# Designing a minibinder against a Weissella MarR family protein

The target is a MarR family protein from Weissella: MTNREELFMTAYMDVVEKFMQLNRRAVTTQFQDYKHAEVETVALVGQLDQPNVTELAEATGMTRGGVTKLMNKLVEKDLVVAFQKPANKKERYFRLTESGEELNRRHEALHNDIYARDEAIFATLSDTELNQMLAFAQTLTDHFDDRLQQDKD

The starting binder has 64 residues: MSIKEKYKKKREKIVKRAKELLESGELTLDELEDFQAMAYIYHVKSGVGIAALYELDQIKDKLQ

This is the structural model for those sequences.
Amino acid sequence: MTNREELFMTAYMDVVEKFMQLNRRAVTTQFQDYKHAEVETVALVGQLDQPNVTELAEATGMTRGGVTKLMNKLVEKDLVVAFQKPANKKERYFRLTESGEELNRRHEALHNDIYARDEAIFATLSDTELNQMLAFAQTLTDHFDDRLQQDKD
Amino acid sequence: MSIKEKYKKKREKIVKRAKELLESGELTLDELEDFQAMAYIYHVKSGVGIAALYELDQIKDKLQ
Repeated sequence: MTNREELFMTAYMDVVEKFMQLNRRAVTTQFQDYKHAEVETVALVGQLDQPNVTELAEATGMTRGGVTKLMNKLVEKDLVVAFQKPANKKERYFRLTESGEELNRRHEALHNDIYARDEAIFATLSDTELNQMLAFAQTLTDHFDDRLQQDKD
Repeated sequence: MSIKEKYKKKREKIVKRAKELLESGELTLDELEDFQAMAYIYHVKSGVGIAALYELDQIKDKLQ
């Protein structure tokens, strides 16, 4: 391994560490009273038009029992309200409460702030430079995946 | 395989491995929190990944 290759790997690991610290700080500051899945599910309810348990299970890949448990927690926290529709009285449907709508707005604002935070570093990159970085990131990912699979065997 | 299926497989692999490492003690709760924050922001933009986040939240609660 050349000196430049060693310098790159060291710098790359430092970037990963800083990235994780920065993102954890941003998320924890905004949502410290909620679990990660709770925040994301509130956002999903806001994106869907009054979803039921079946639609949430399909969208999340969770079991219906898992969705029911999670949604009951969100009802308990006054983030969503359950109701029935005349056309389908067998299913519980959900919509956001006012508190759920505010949490969803904070969720959207956080996403927008993080994209805006990082957008400027790409302003000086050509498409070719960005594509080379993406290709190398995939090369590293594949290399680490291969090593992890070998260690399990 | 569709792009959605490829990302679903990747999530399932990550959750399974994280669970194994937490149960063995090789992964700390702080390291898991860092991972969840990253997954929250850059790996999932809609309902993709909520199942993974939910399973990781359940595991963290069990260990605390």

All structures and effects on binding here are computed, not measured, and reflect how a predictive model judges the interface.

## Helix 2 and the surroundings of target H36

Problem 1. The first step replaces Q with V at position 36, in binder helix 2, where the glutamine rests against target H36. Is predicted binding tighter, looser or the same?

Solution. Looser. The binder can no longer be placed with confidence. Valine may be too short to reach H36, and its branched shape suits a helix less well. The starting design stays.

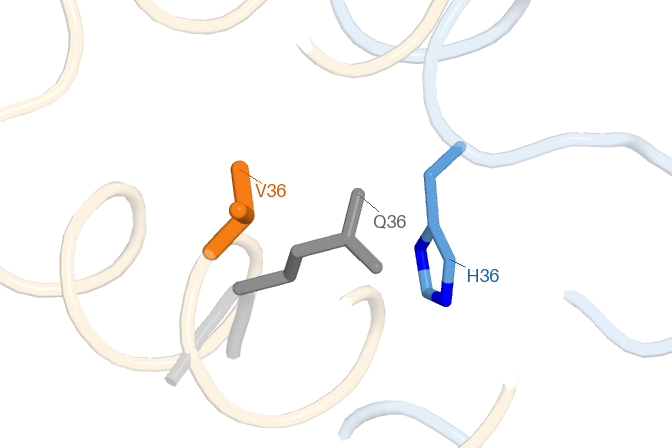
Q to V at position 36 beside target H36, with the old side chain gray, the new one orange and the target blue. Dashes in these pictures mark polar contacts in a single prediction; some don't hold up in repeat predictions, and the text doesn't count them.

Problem 2. Binder K45, in helix 2, only grazes target Q47. Is K to Y at position 45 a predicted upgrade or downgrade?

Solution. A large upgrade, and Y45 is carried forward. The tyrosine lies against target D118 and hydrogen bonds to it, so a rigid ring tipped with a hydroxyl seems to suit this spot. Other contacts rearrange and may contribute: binder Y40 gains a hydrogen bond to target H111, while binder E33 loses its bond to target H36.

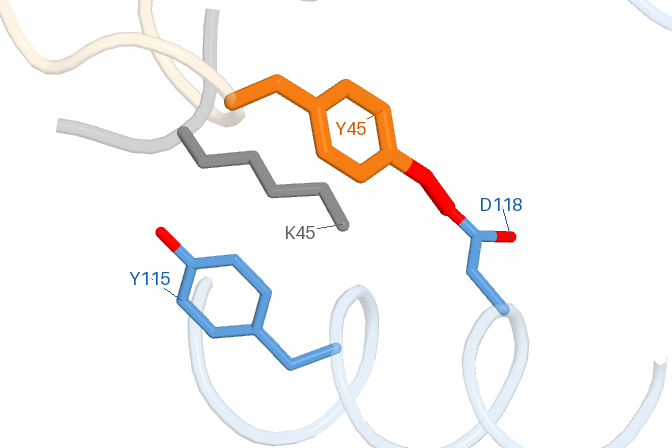
K to Y at position 45 near target Y115 and D118, with the old binder overlaid on the new pose.

Problem 3. Binder Y40 touches target V27 and hydrogen bonds to H111, while binder D61, in helix 3, forms a salt bridge with target K35. How does predicted affinity respond to Y to R at position 40 plus D to K at position 61?

Solution. Predicted affinity falls sharply, leaving no reliable bound arrangement, and both are dropped. Lysine may repel K35 and arginine may fit poorly beside V27, but their effects cannot be separated.

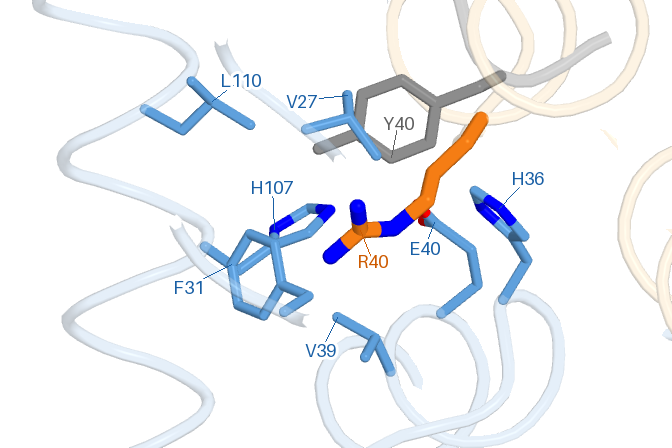
Y to R at position 40, among target residues including V27, F31, H36 and E40.

Problem 4. Binder V44, in helix 2, sits against target H111, I114 and Y115, with a backbone hydrogen bond to Y115. Does V to F at position 44 make a better or worse predicted binder?

Solution. A much worse one, so it is set aside. With no trustworthy pose to inspect, one guess is that the ring lacks room among its present neighbours, which include binder Y40 a helical turn away.

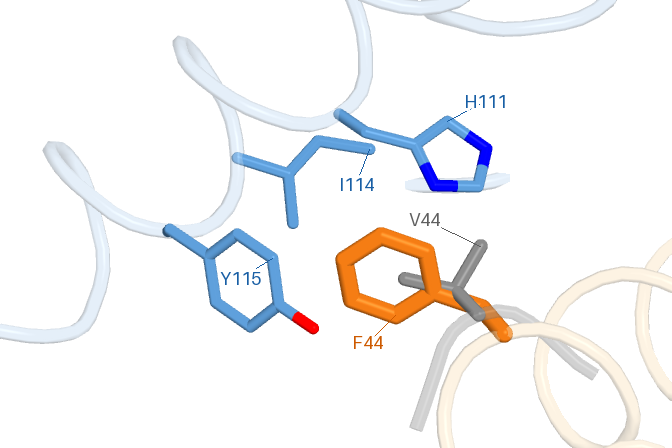
V to F at position 44, with target H111, I114 and Y115.

Problem 5. Binder D30, early in helix 2, meets target R24 through a salt bridge and a backbone hydrogen bond. What is the verdict on D to L at position 30: tighter, looser or the same?

Solution. About the same in the prediction, and D30 stays. Leucine only brushes R24, which suggests that this particular salt bridge is dispensable, perhaps because other binder acids lie nearby.

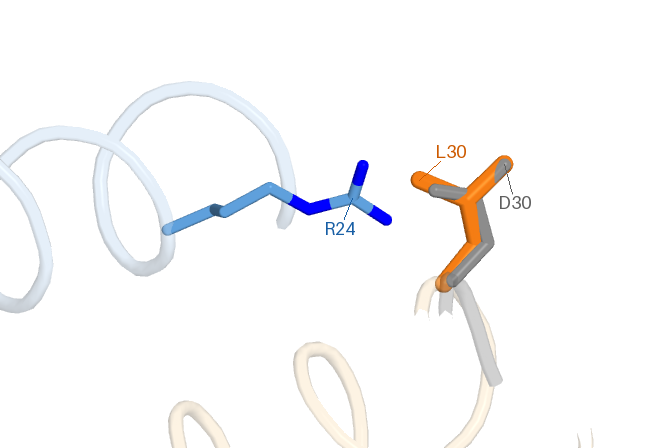
D to L at position 30, next to target R24.

Problem 6. This step makes V to D at position 44, where the valine contacts target H111, I114 and Y115. Is that an upgrade or a downgrade?

Solution. A predicted downgrade, which is not kept. Aspartate finds no stable partner, the binder shifts, and the hydrogen bonds from binder Y40 to target H111 and from binder H43 to target E40 disappear. A small charged group probably suits this largely nonpolar patch badly.

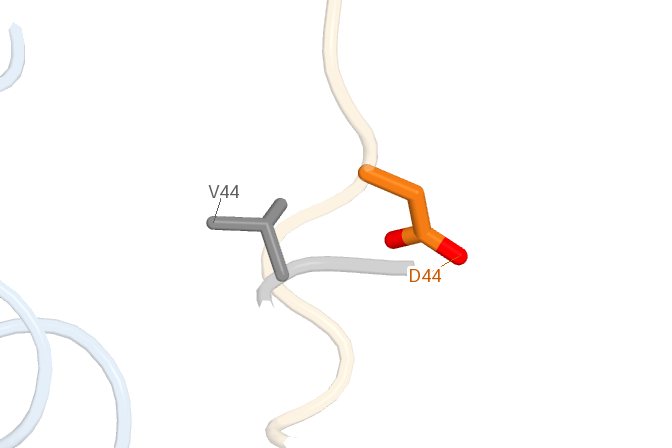
V to D at position 44, with the old binder overlaid on the new pose.

Problem 7. Binder L53, in helix 3, nestles against target H36 and A37. What happens to predicted affinity with L to Y at position 53?

Solution. It falls steeply, and L53 stays. No convincing complex emerges, possibly because a space that fits leucine cannot take a longer, rigid ring.

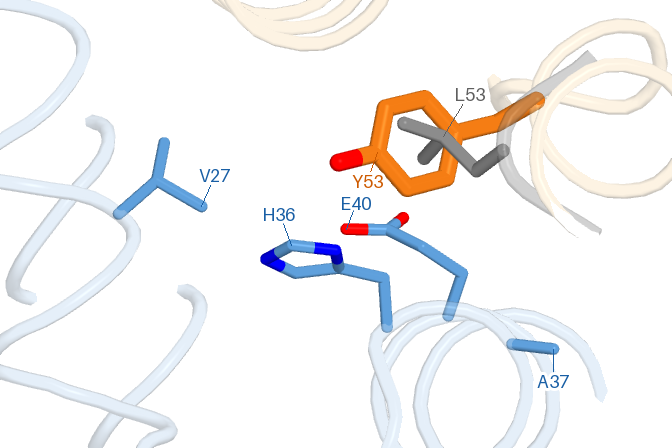
L to Y at position 53, with target V27, H36, A37 and E40.

## The end of helix 3 and target K35

Problem 8. Binder K60, in helix 3, has no lasting contact with the target. Does K to E at position 60 give a better or worse binder?

Solution. A better binder, by prediction, and E60 joins Y45 in the best design so far. The glutamate forms a salt bridge with target K35, and binder D57 gains a hydrogen bond to target H36. Offering K35 an opposite charge is the likely benefit.

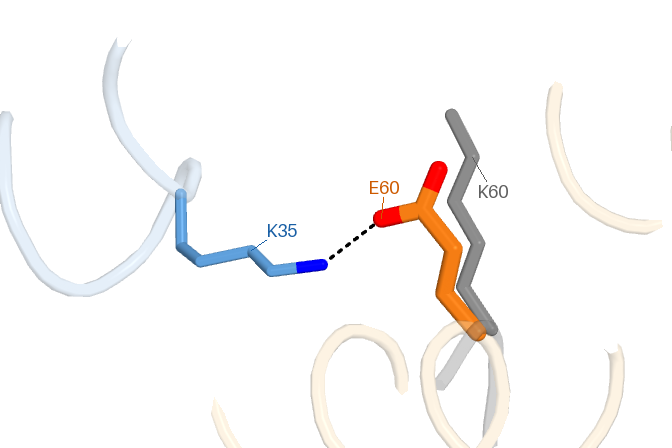
K to E at position 60, beside target K35.

Problem 9. Binder Y45 now leans on target Y115, and binder E60 pairs with target K35. With Y to R at position 45 and E to K at position 60, is modelled binding tighter, looser or the same?

Solution. Much looser, so neither is kept. R45 has no steady partner, and K60 loses the salt bridge, merely skimming target H36. Each removes a residue that helped when introduced alone, so both plausibly contribute.

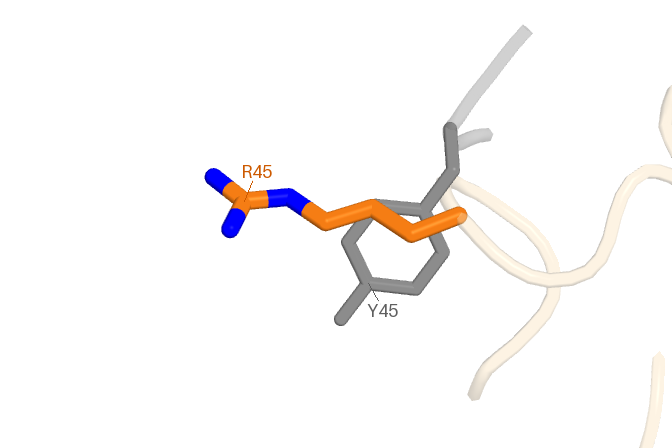
Y to R at position 45, with the old binder overlaid on the new pose.

Problem 10. Binder L53 touches target H36 and A37. Binder D57 lies against target K35 and hydrogen bonds to H36 and to the backbone of H36 and A37. Is L to E at position 53 with D to N at position 57 an upgrade or a downgrade?

Solution. A large predicted downgrade, with no dependable pose, and both are discarded. Glutamate puts charge into a nonpolar contact, while asparagine may hold the target backbone less well than aspartate. Either or both could be responsible.

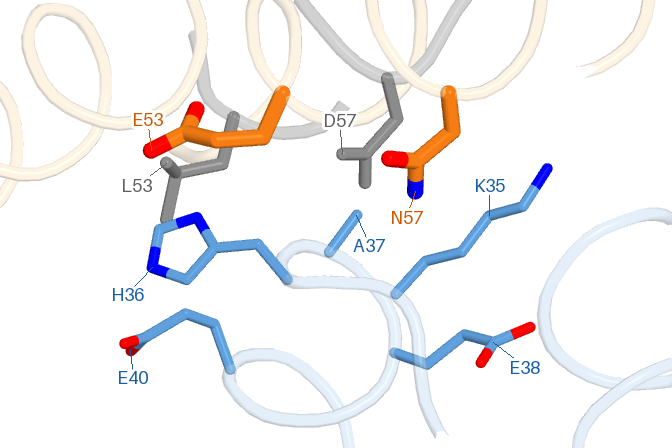
L to E at position 53 and D to N at position 57, with target K35, H36, A37, E38 and E40.

Problem 11. Binder R11, in helix 1, scarcely reaches target T60, and binder K62, in helix 3, has no regular partner. How does predicted affinity change with R to Q at position 11 and K to E at position 62?

Solution. It holds roughly steady, and neither is adopted. Neither new side chain engages the target, which probably explains the result. Binder A51 gains contacts with target T60, G61 and M62, while binder L53 loses touch with target H36.

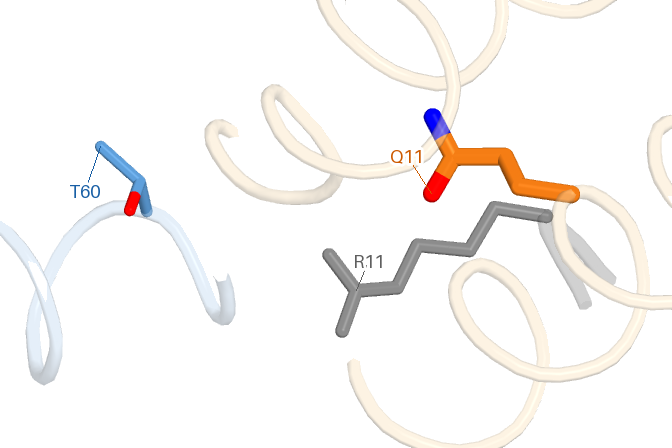
R to Q at position 11, near target T60.

## The middle of helix 2

Problem 12. In the best design so far, binder Y40 touches target V27 and I114, and binder V44 also touches I114. Do Y to E at position 40 and V to F at position 44 make a better or worse binder?

Solution. A better predicted binder, and both are carried forward. F44 spreads across target H111, I114 and Y115. Binder E40 touches target V27 and hydrogen bonds to H36, despite lying close to the like charge of target E40.

The same phenylalanine fares very badly in step 4, so removing the bulky Y40 may make room for it. That remains an inference, since binder E40 is not tested alone and position 60 also differs between these steps.

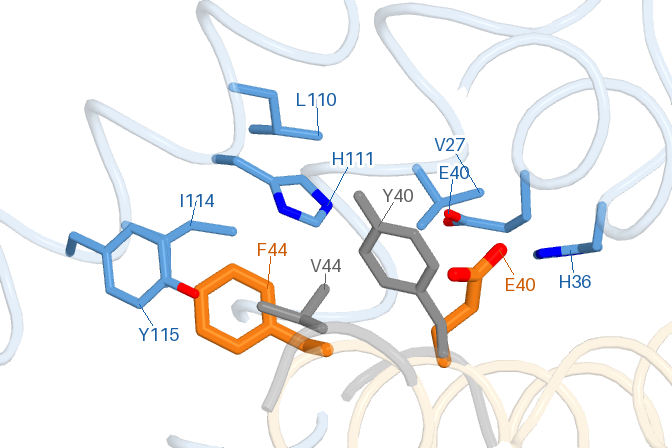
Y to E at position 40 and V to F at position 44, with target residues including V27, H36, E40, H111, I114 and Y115.

Problem 13. Binder H43 rests on target E40. Does H to K at position 43 leave predicted binding tighter, looser or the same?

Solution. Looser, and H43 stays. Lysine keeps the contact and adds a salt bridge to target E40, so the contacts do not explain the loss. An attractive charge pair does not guarantee a gain.

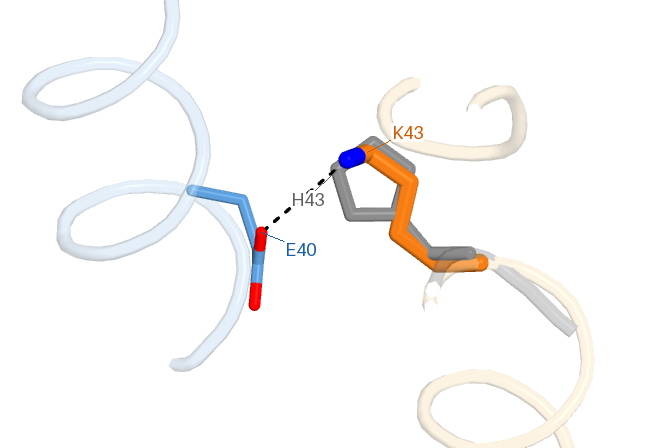
H to K at position 43, beside target E40.

Problem 14. Binder F44 covers target H111, I114 and Y115. Is F to I at position 44 an upgrade or a downgrade?

Solution. A computed downgrade, so F44 remains. Isoleucine touches H111 and has a backbone hydrogen bond to Y115, but the packing against I114 and Y115 is gone. With glutamate at binder position 40, this patch seems to prefer a broad ring.

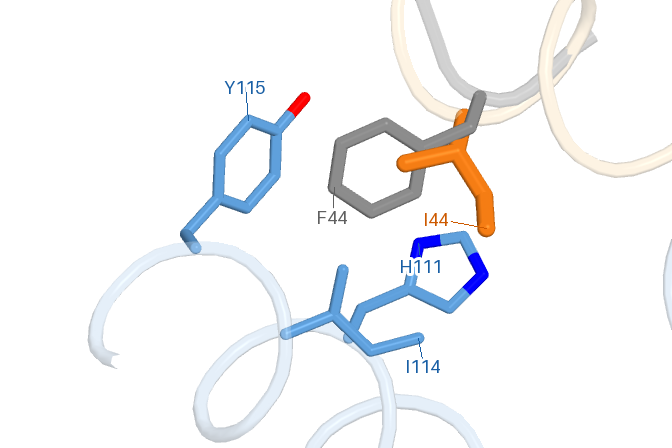
F to I at position 44, with target H111, I114 and Y115.

Problem 15. Binder A37 sits against target R24, and binder H43 against target E40. Where does predicted affinity go with A to Y at position 37 and H to N at position 43?

Solution. It drops a long way, and neither is retained. Y37 reaches target R24, V27 and H36 and hydrogen bonds to T28, while N43 hydrogen bonds to target E40. However, binder D30 loses its salt bridge to R24, and binder I41 leaves target N23. The tyrosine may wedge the surfaces apart, though losing H43 could matter too.

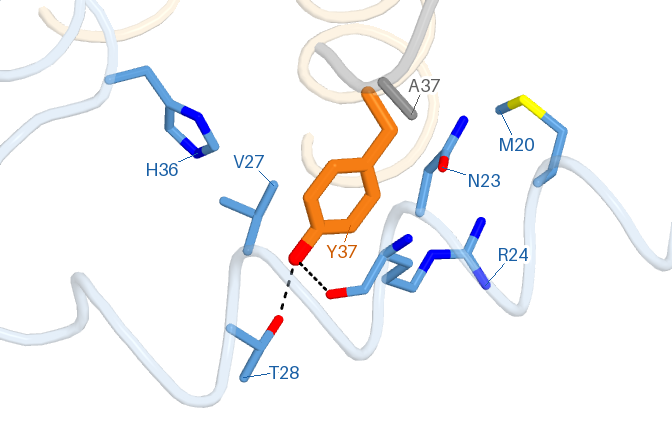
A to Y at position 37, among target residues including R24, V27, T28 and H36.

## Around target R24

Problem 16. Binder E33, in helix 2, forms a salt bridge with target R24. Does E to D at position 33 yield a better or worse binder?

Solution. Neither; it is predicted to stay comparable, and E33 remains. The shorter acid preserves the bridge, although binder D30 loses its own. Side-chain length appears to matter little here.

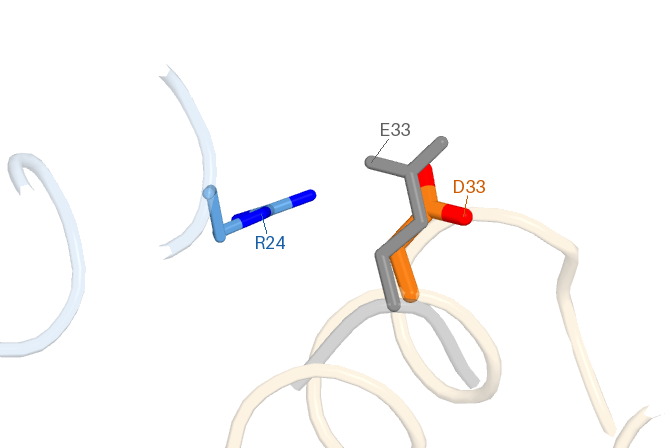
E to D at position 33, next to target R24.

Problem 17. Binder A37 contacts target R24, and binder D61 pairs with target K35. What is the verdict on A to T at position 37 with D to V at position 61: tighter, looser or the same?

Solution. Modelled binding is about the same, and the best design so far stands. T37 touches target M20, N23 and R24, while V61 gives up the salt bridge and hardly meets K35. Both may be harmless, or a gain may offset a loss.

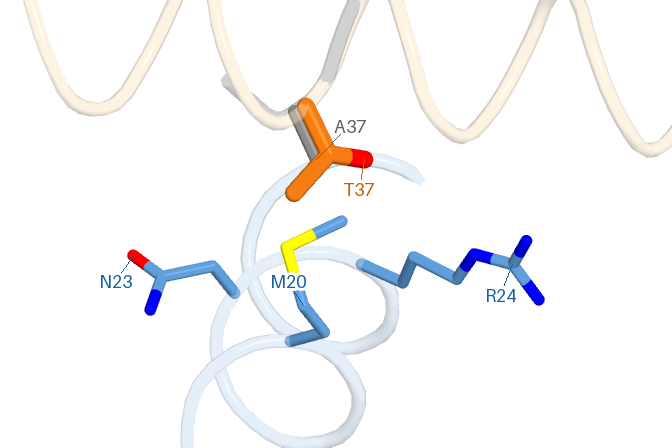
A to T at position 37, with target M20, N23 and R24.

## The nonpolar face of helix 3

Problem 18. Binder Y54 lies against target A37, M62 and L70. Is Y to R at position 54 an upgrade or a downgrade?

Solution. A severe predicted downgrade, and Y54 stays. The binder's placement becomes uncertain, probably because these nonpolar target residues suit an aromatic ring and offer little to a charged group.

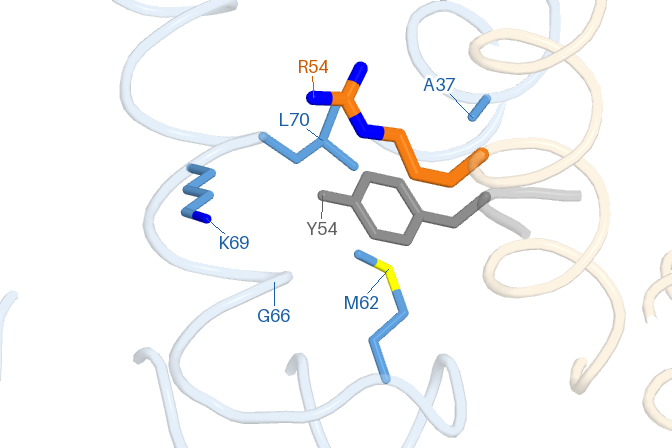
Y to R at position 54, with target A37, M62, G66, K69 and L70.

Problem 19. Binder I50 fits against target E40, L44 and T60. How does I to T at position 50 affect predicted affinity?

Solution. Predicted affinity falls, and I50 is kept. Threonine reaches only T60. The smaller, more polar side chain likely underfills the site, and new contacts elsewhere, such as binder Y54 with target G66, do not compensate.

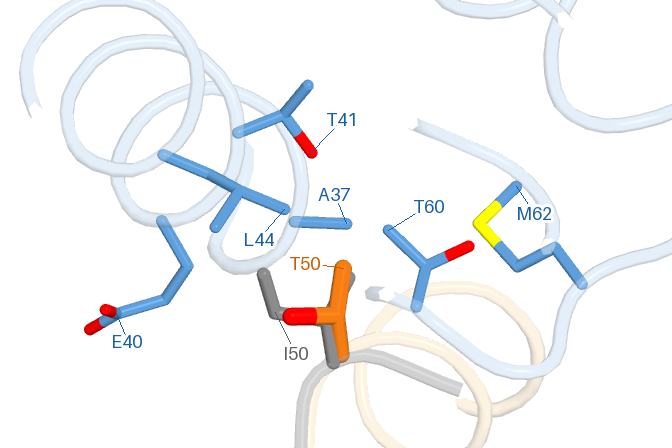
I to T at position 50, among target residues including E40, L44 and T60.

## The whole interface

The best design overall comes from step 12 and is predicted to bind far better than the start, with a confidently modelled interface. It carries Y to E at position 40, V to F at position 44, K to Y at position 45 and K to E at position 60.

Its sequence is: MSIKEKYKKKREKIVKRAKELLESGELTLDELEDFQAMAEIYHFYSGVGIAALYELDQIEDKLQ

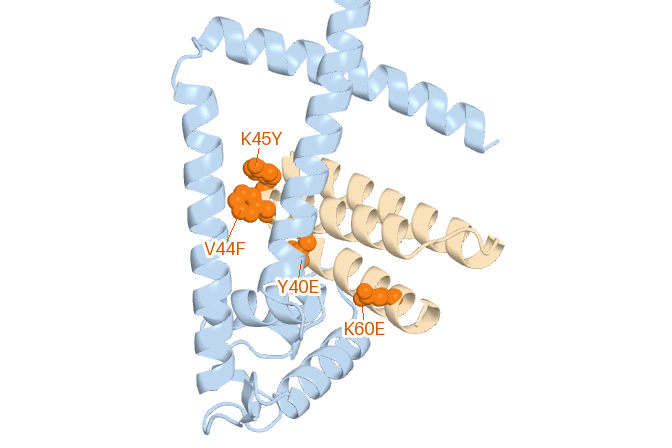
The final complex, with the target pale blue, the binder pale orange and the side chains that differ from the start as orange spheres.

On binder helix 2, the predictions favor tyrosine at 45 to hydrogen bond with target D118, and phenylalanine at 44 against target H111, I114 and Y115, provided it comes with glutamate at 40. They also favor keeping binder Q36 and H43. Acids at 30, 33 and 34 surround target R24, with some latitude at 30 and 33, and a small residue looks safest at 37.

On helix 3, they favor nonpolar packing by I50, L53 and Y54, aspartate at 57 against the backbone of target H36 and A37, and an acid at 60 facing target K35. Binder D61 also pairs with K35 but appears less essential.

They argue against charged residues on the nonpolar patches at binder positions 44 and 54, a smaller polar residue at 50, a bulky ring at 53, lysine facing target K35, and large rings at both 40 and 44. Neighbouring positions are best judged together, since a side chain disfavored in one setting can be favored in another.